Scientist: The target is the ATP-dependent Clp protease adaptor protein ClpS from Bacteroidia, possibly one domain of it: MTSKETKRKPDSGKQNEACGGYSLILHNDDVHNFDYVIEALVDICDHDYEQAIQCTLITHHKGSCDIRKGKFETLKQMKDALQQRELNSTIDILT

The starting antibody Fv, numbered sequentially along each chain, is: VH: QVQLVQSGAEVKKPGASVKVSCKASGYALTAYRLNWVRQAPGQGLEWMGWINPVTGNTNYAQKVQGRVTMTADTSTSTAYMDLRSLRSDDTAVYYCARFVSTGDESGLDVWGQGTTVTVSS VL: DIVMTQTPLSLSVTPGQPASISCKSSQSLDLPYWNRNLYWYLQKPGQPPQLLIYKVSNRASGVPDRFSGSGSGTDFTLKISRVEAEDVGIYYCMQSLQSPYTFGQGTKVEIK

Structure prediction before any mutation:
């Protein structure tokens, strides 16, 4: 948020330092079969097969699915890799 | 053409480390996971682990957990496997292989030529 | 770990005759709506392994149609309808359902 500048301080609080405040969202298309999407999620987004199957079903039925959370830079690499496989995704800010 | 080209043979003593490189060409290293598989003389194939070159996440076989580090440098299209605390039973040919997943093909479709690592006292 | 057991471990075949290799897993490789976690590789003498069959029954690019794969659950089979000299080598099955990925012990195919 606002004051980045202040250093540091070393406040001893046990804050949750969630790296990343972003979500990667996969969007449905009518072009690729489920196998194609499942394998892409496993390969690029570190899903296990059960998670990839669930996310593929959700993407198909609901139009989109939050498939990964993390830092912008990491998600951007995933988004670019998904684009190379002709899969559509966007990166949204977490709320 | 898609290729994985590995670094040359190594002779090591027990307790040393070895770092094998695997340079990808003809495809983006970030497109697919890269696996490492080894084969001891006269033996079968043994999976060592994979790296996701996008995230840097790794998954290692239990037998090498704690002694192996796999990395990827996407700027040079090169992955590395560093095996430490070598023992004589680490003598093997080490392969890198990509795990492809397209609508038309899946599996470890492209393998490096192999790197022979000999560990002897 | 999922153990993959191949039989036979060695096979000597007269050219033109069929060959069959069994691969059995210690647990089912099927998931609901997904049962394609089994692969076959061929390692010819002096070469790295090469992908032969993916997802149980699909031939990799350039693989002749005399090779076929089948199976489900824990039982999988690779068949060669007519073995040729170029088919000599060691055949491995592999599962990718879960880490660690595991290979069978290999089946050495030789020509008589």
């Amino acid at each position: 948020m606002t004051s980045k500048e202040t250093k540091r301080k070393p406040d001893s609080g046990k804050q949750n330092e969630a790296c990343g405040g972003y979500s990667l969202i996969l969007h449905n298309d009518d072009v690729h079969n489920f196998d194609y999407v499942i394998e892409a999620l496993v390969d690029i987004c570190d899903h296990d097969y059960e998670q990839a199957i669930q996310c593929t079903l959700i993407t198909h039925h609901k139009g989109s699915c939050d498939i990964r959370k993390g830092k912008f830079e990491t998600l951007k690499q995933m988004k670019d890799a998904l684009q190379q496989r002709e899969l559509n995704s966007t990166i949204d800010i977490l709320t | 053409q898609v290729q994985l080209v590995q670094s040359g043979a190594e002779v090591k003593k027990p307790g040393a480390s070895v770092k094998v490189s695997c340079k990808a060409s003809g495809y983006a290293l970030t497109a697919y996971r890269l696996n490492w598989v080894r084969q001891a003389p006269g033996q079968g194939l043994e999976w060592m682990g994979w790296i996701n070159p996008v995230t840097g996440n790794t998954n290692y076989a239990q037998k090498v957990q704690g002694r192996v580090t796999m990395t990827a440098d996407t700027s040079t299209s090169t992955a590395y496997m560093d095996l430490r605390s070598l023992r004589s039973d680490d003598t093997a040919v080490y392969y890198c292989a990509r795990f492809v997943s397209t609508g038309d093909e899946s599996g470890l479709d492209v393998w490096g030529q192999g790197t022979t690592v000999t560990v002897s006292s | 770990d999922i153990v993959m057991t191949q039989t036979p471990l060695s096979l000597s075949v007269t050219p033109g005759q069929p060959a069959s290799i069994s691969c059995k897993s210690s647990q089912s490789l099927d998931l609901p709506y997904w049962n394609r976690n089994l692969y076959w590789y061929l390692q010819k003498p002096g070469q790295p392994p090469q992908l032969l069959i993916y997802k149980v029954s699909n031939r990799a690019s350039g693989v002749p149609d005399r090779f076929s794969g089948s199976g489900s659950g824990t039982d999988f089979t690779l068949k060669i309808s007519r073995v040729e000299a170029e088919d000599v080598g060691i055949y491995y099955c592999m599962q990718s359902l879960q880490s660690p990925y595991t290979f069978g012990q290999g089946t050495k195919v030789e020509i008589k």

What is the site like?

Colleague: It is mostly helical, mixing the target's acidic Asp35, Glu39, Asp43 and Asp46 with aromatic and aliphatic residues such as Phe34, Tyr49 and Ile53. Every structure and binding outcome here is computed, not measured.

Scientist: What happens with threonine in place of VH Ala28, lysine in place of VH Asn57, aspartate in place of VH Ser101 and histidine in place of VL Leu31?

Colleague: Predicted binding is weaker. Neither the start nor this variant has a reliable placement on ClpS, so contacts cannot explain why. The start remains the current lead.

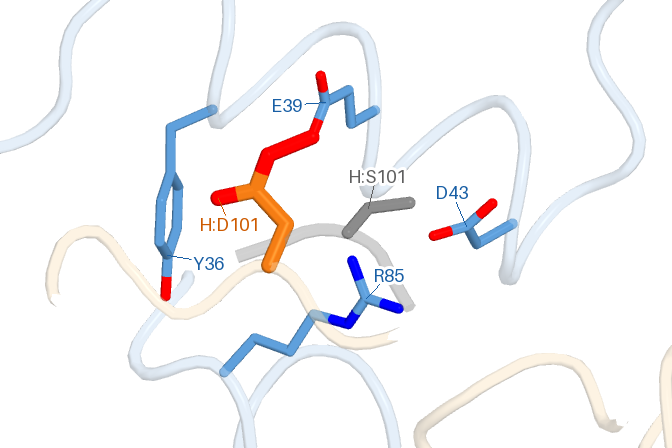
Aspartate (orange) in place of VH Ser101 (gray), with target Tyr36, Glu39, Asp43 and Arg85 (blue). The close-ups each come from a single predicted structure, whose polar contacts are dashed; the discussion ignores those that don't recur across predictions.

Scientist: And lysine in place of VH Ser106?

Colleague: The modelled interface deteriorates. CDR-H3 gains a long, positive side chain, but its partners are uncertain.

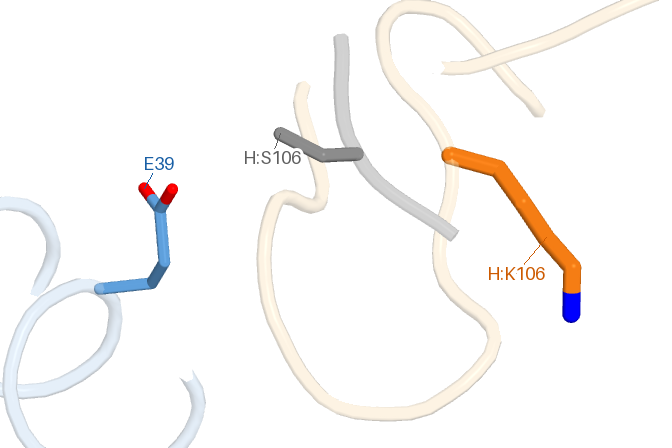
Lysine in place of VH Ser106, with target Glu39.

Scientist: What about isoleucine in place of VH Tyr32, leucine in place of VL Pro32 and tyrosine in place of VL Arg36?

Colleague: This variant is predicted to bind more weakly. CDR-H1 loses an aromatic ring while CDR-L1 loses a backbone constraint and a charge; their effects cannot be separated.

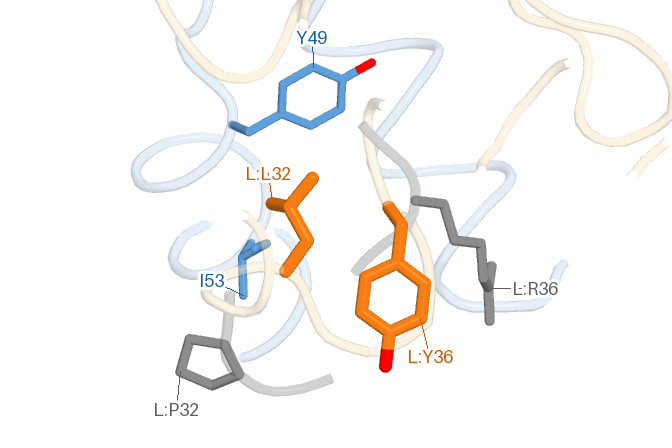
Leucine and tyrosine in place of VL Pro32 and Arg36, overlaid in the new pose, with target Tyr49 and Ile53.

Scientist: Leucine in place of VH Val54, aspartate in place of VL Arg36 and methionine in place of VL Asn37?

Colleague: Predicted binding weakens. A CDR-H2 side chain grows and a CDR-L1 charge reverses, with no dependable pose to interpret.

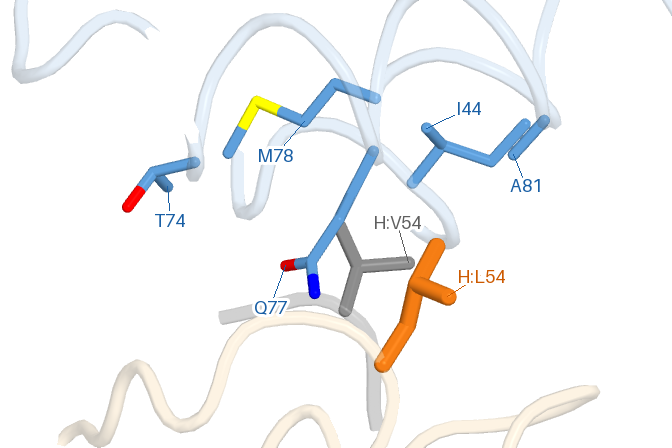
Leucine in place of VH Val54, with target Ile44, Gln77 and Met78.

Scientist: Within VH, how about alanine in place of Val54, aspartate in place of Ser101 and isoleucine in place of Thr102?

Colleague: The modelled interface deteriorates. Aspartate may suit an acidic site poorly, but both variants carrying it at VH position 101 include other substitutions.

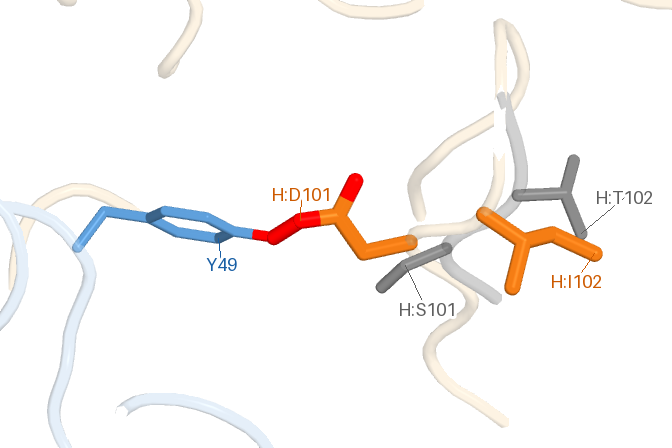
Aspartate and isoleucine in place of VH Ser101 and Thr102, overlaid in the new pose, with target Tyr49.

Scientist: Also in VH, valine in place of Ala31, tyrosine in place of Arg33, and histidine in place of both Val54 and Asn57?

Colleague: Weaker binding is predicted. Rings enter CDR-H1 and CDR-H2 and a positive charge leaves, but the placement stays doubtful.

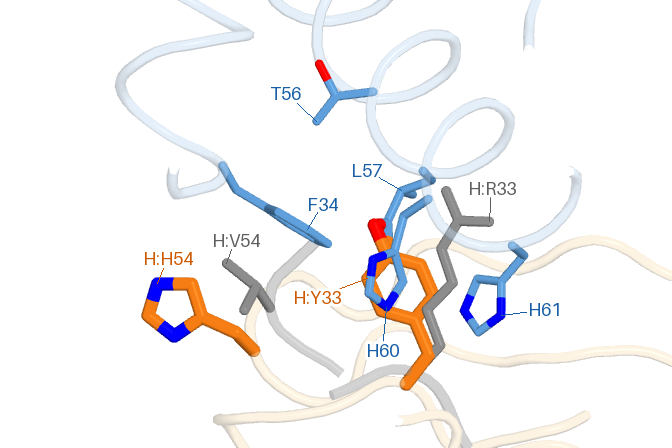
Tyrosine and histidine in place of VH Arg33 and Val54, overlaid in the new pose, with target Phe34, Leu57 and His60.

Scientist: And just isoleucine in place of VH Arg33?

Colleague: That alone weakens predicted binding, suggesting that arginine's charge or reach matters in CDR-H1.

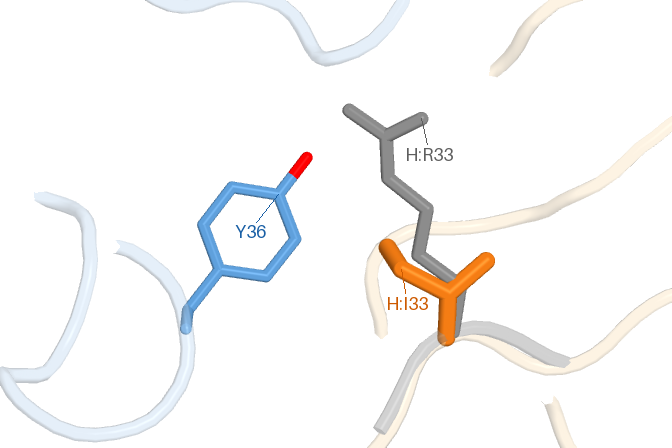
Isoleucine in place of VH Arg33, overlaid in the new pose, with target Tyr36.

Scientist: Arginine in place of VH Asn52, tyrosine in place of VL Leu31 and tryptophan in place of VL Leu97?

Colleague: The variant is expected to bind more weakly. CDR-H2, CDR-L1 and CDR-L3 all gain bulk, though crowding is only a guess.

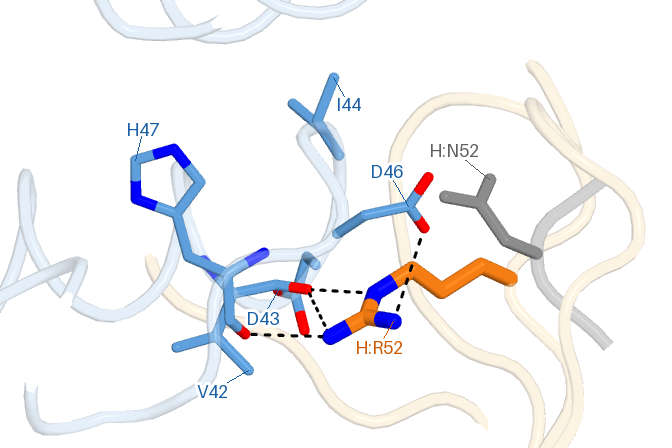
Arginine in place of VH Asn52, with target Asp43, Ile44 and Asp46.

Scientist: What does aspartate in place of VH Val100 do?

Colleague: The modelled interface deteriorates. Trading a hydrophobic group for a charge might disturb CDR-H3, but no trustworthy contacts confirm that.

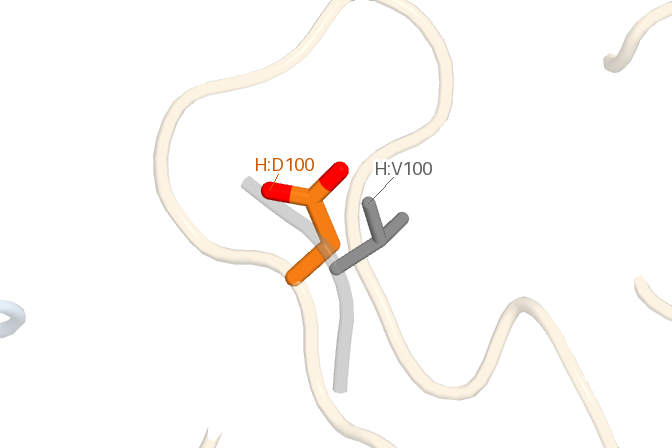
Aspartate in place of VH Val100, overlaid in the new pose.

Scientist: Valine in place of VL Asn37?

Colleague: Predicted binding is about the same. This CDR-L1 amide seems dispensable here, and the substitution is not kept.

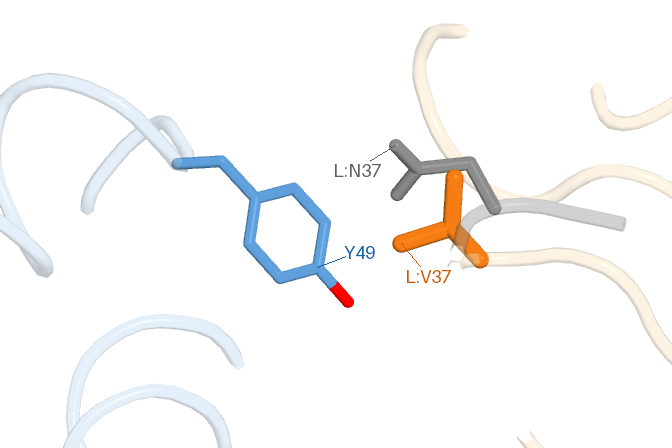
Valine in place of VL Asn37, with target Tyr49.

Scientist: How about tryptophan in place of VH Tyr32, leucine in place of VH Arg33, and tyrosine in place of both VL Leu31 and VL Arg36?

Colleague: Predicted binding is weaker, as with the other replacements of VH Arg33, although any of these substitutions could contribute. The start is still the current lead.

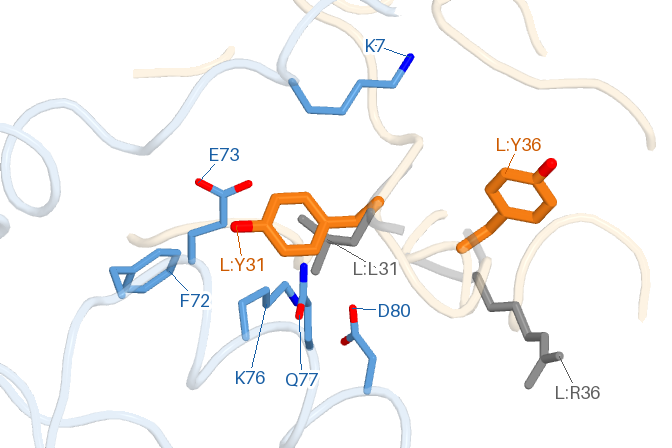
Tyrosines in place of VL Leu31 and Arg36, overlaid in the new pose, with target Phe72, Glu73 and Lys76.

Scientist: And arginine in place of VH Ser101?

Colleague: This variant is predicted to bind more tightly and becomes the current lead. Where serine has no reliable contacts, the CDR-H3 arginine forms salt bridges with target Glu39 and Asp43 and rests against both and Val42. It also makes a hydrogen bond to target Tyr49 and a backbone hydrogen bond with target Arg85. Its long, positive side chain plausibly anchors the antibody by spanning acids one helical turn apart.

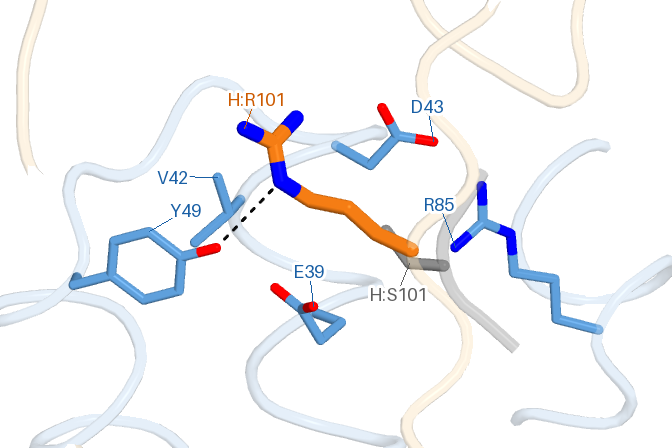
Arginine in place of VH Ser101, with target Glu39, Val42, Asp43, Tyr49 and Arg85.

Scientist: What about asparagine in place of VH Asp104, proline in place of VH Ser106 and glycine in place of VL Tyr33?

Colleague: The modelled interface deteriorates sharply, and the placement becomes uncertain. In the current lead, VH Ser106 hydrogen-bonds to target Glu39, VL Tyr33 lies against target Ile53 and Leu57, and VH Asp104 has no consistent partner. Proline lacks the hydroxyl and glycine lacks the ring, so either loss could matter.

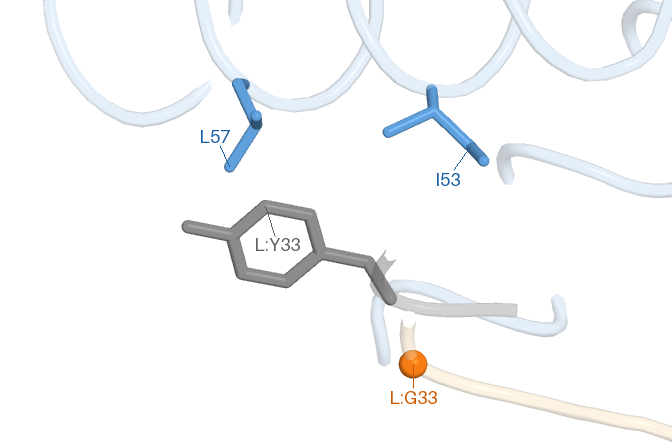
Glycine in place of VL Tyr33, with target Ile53 and Leu57.

Scientist: Asparagine in place of VL Trp34?

Colleague: Predicted binding hardly changes, so the current lead stays. The CDR-L1 tryptophan covers target Asp35, Ile38, Glu39, Tyr49 and Ile53; asparagine instead hydrogen-bonds to Asp35 and Glu39. Elsewhere, VL Tyr33, Asn37 and Lys55 gain contacts with target Phe34, Tyr49 and Asp35 respectively, while VH Arg33, Arg101 and Ser106 give some up. The gains and losses may cancel.

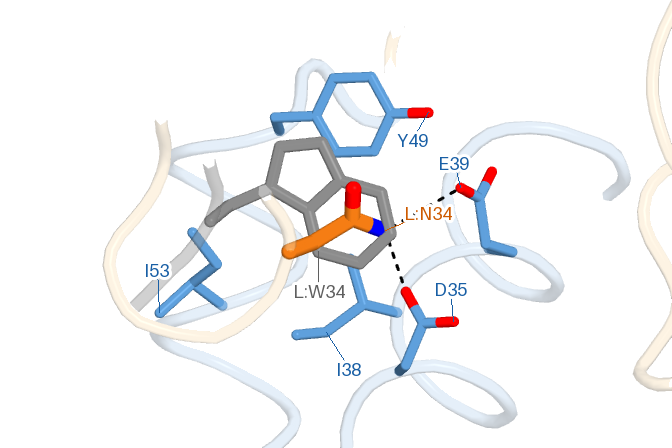
Asparagine in place of VL Trp34, with target Asp35, Ile38, Glu39, Tyr49 and Ile53.

Scientist: And proline in place of VH Gly103, arginine in place of VL Leu31 and asparagine in place of VL Trp34?

Colleague: Predicted binding is much stronger, and all three enter the current lead. VH Gly103 only grazes target Asp35 and Tyr36, whereas proline sits against Tyr36 and may stiffen CDR-H3. VL position 31 shifts its packing from target Glu50 to Tyr49, and VL Asn34 exchanges tryptophan's broad coverage for a hydrogen bond to target Glu39.

VH Asn52 also gains a hydrogen bond to the backbone of target Asp43, and VH Thr55 and Asn57 settle against target Asp46, though Asn57 loses its hydrogen bond there. VH Arg101 loses its contacts with target Val42 and Tyr49. Since the asparagine substitution alone is neutral, the gain probably needs one or both of the others.

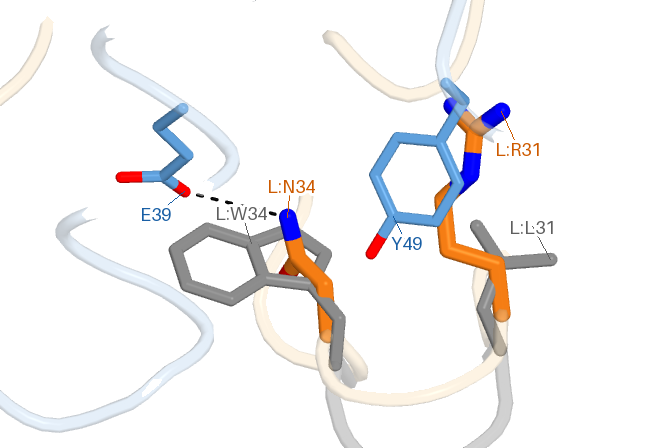
Asparagine and arginine in place of VL Trp34 and Leu31, overlaid in the new pose, with target Glu39 and Tyr49.

Scientist: What of phenylalanine in place of VH Leu29, isoleucine in place of VH Val100, and serine in place of both VH Asp104 and VL Asn35?

Colleague: The modelled interface improves, making this the current lead. None of these positions steadily touches ClpS before or after, but VH Ala28 and Ala31 now meet target Gln84. The effect may be indirect, through loop shape, and no single substitution can be credited.

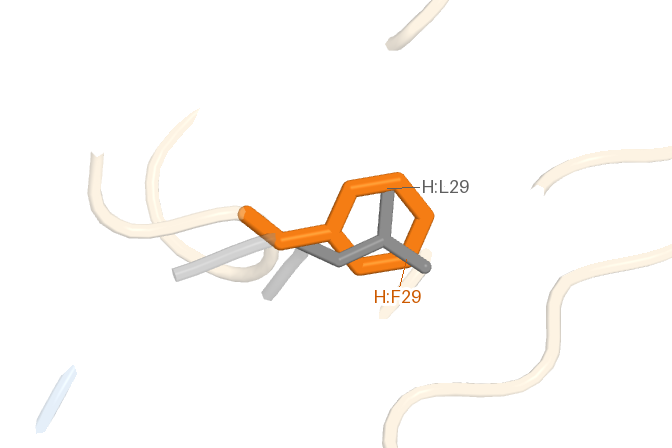
Phenylalanine in place of VH Leu29.

Scientist: Leucine in place of VH Glu105?

Colleague: Predicted binding is essentially unchanged, and leucine is not kept. Neither side chain consistently reaches the target from CDR-H3, which may explain the indifference.

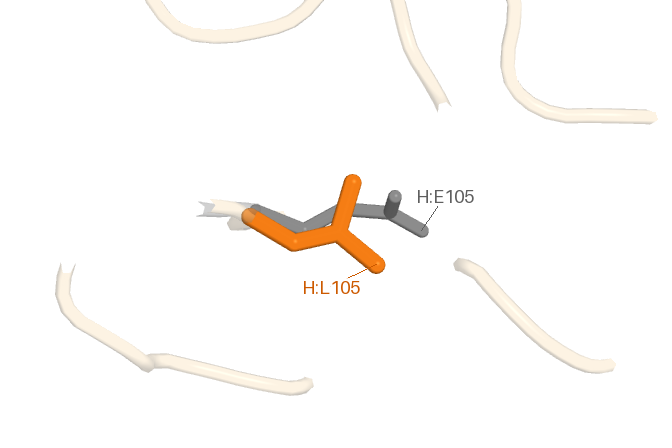
Leucine in place of VH Glu105.

Scientist: Which design is best overall?

Colleague: The one carrying VH Phe29, Ile100, Arg101, Pro103 and Ser104 with VL Arg31, Asn34 and Ser35. It has a confidently modelled interface and is predicted to bind far more tightly than the start: VH: QVQLVQSGAEVKKPGASVKVSCKASGYAFTAYRLNWVRQAPGQGLEWMGWINPVTGNTNYAQKVQGRVTMTADTSTSTAYMDLRSLRSDDTAVYYCARFIRTPSESGLDVWGQGTTVTVSS VL: DIVMTQTPLSLSVTPGQPASISCKSSQSLDRPYNSRNLYWYLQKPGQPPQLLIYKVSNRASGVPDRFSGSGSGTDFTLKISRVEAEDVGIYYCMQSLQSPYTFGQGTKVEIK

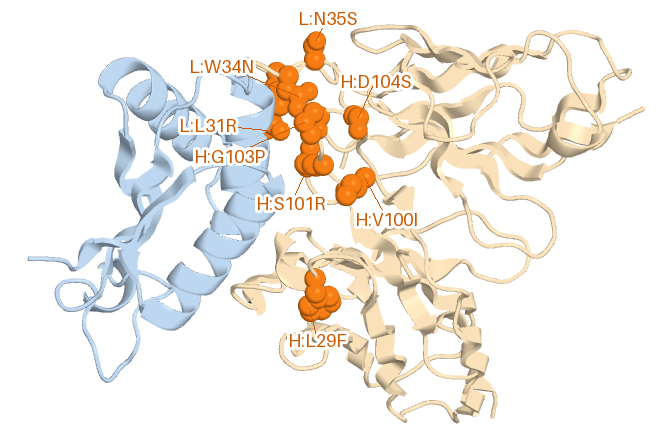
The final complex, with the target pale blue, the binder pale orange and side chains differing from the start as orange spheres.

Scientist: So what does this target want from a binder?

Colleague: The predictions favor positive side chains facing its acids: VH Arg101 at target Glu39 and Asp43, VH Arg33 at target Asp43 and Asp46, VL Arg36 at target Asp35, and VL Lys55 at target Glu39. The two VH arginines have support from single substitutions. Small polar groups add hydrogen bonds, with VH Asn52, Thr55 and Asn57 around target Asp46, and VL Asn34 at target Glu39. Rings supply packing, with VL Tyr33 against target Phe34, Ile38 and Ile53, and VH Pro103 against target Tyr36.

The predictions disfavor replacing VH Arg33, or introducing aspartate at VH position 100 or lysine at VH position 106. Less certainly, because the evidence comes from combined substitutions, they argue against aspartate at VH position 101, proline at VH position 106 and removing the ring of VL Tyr33.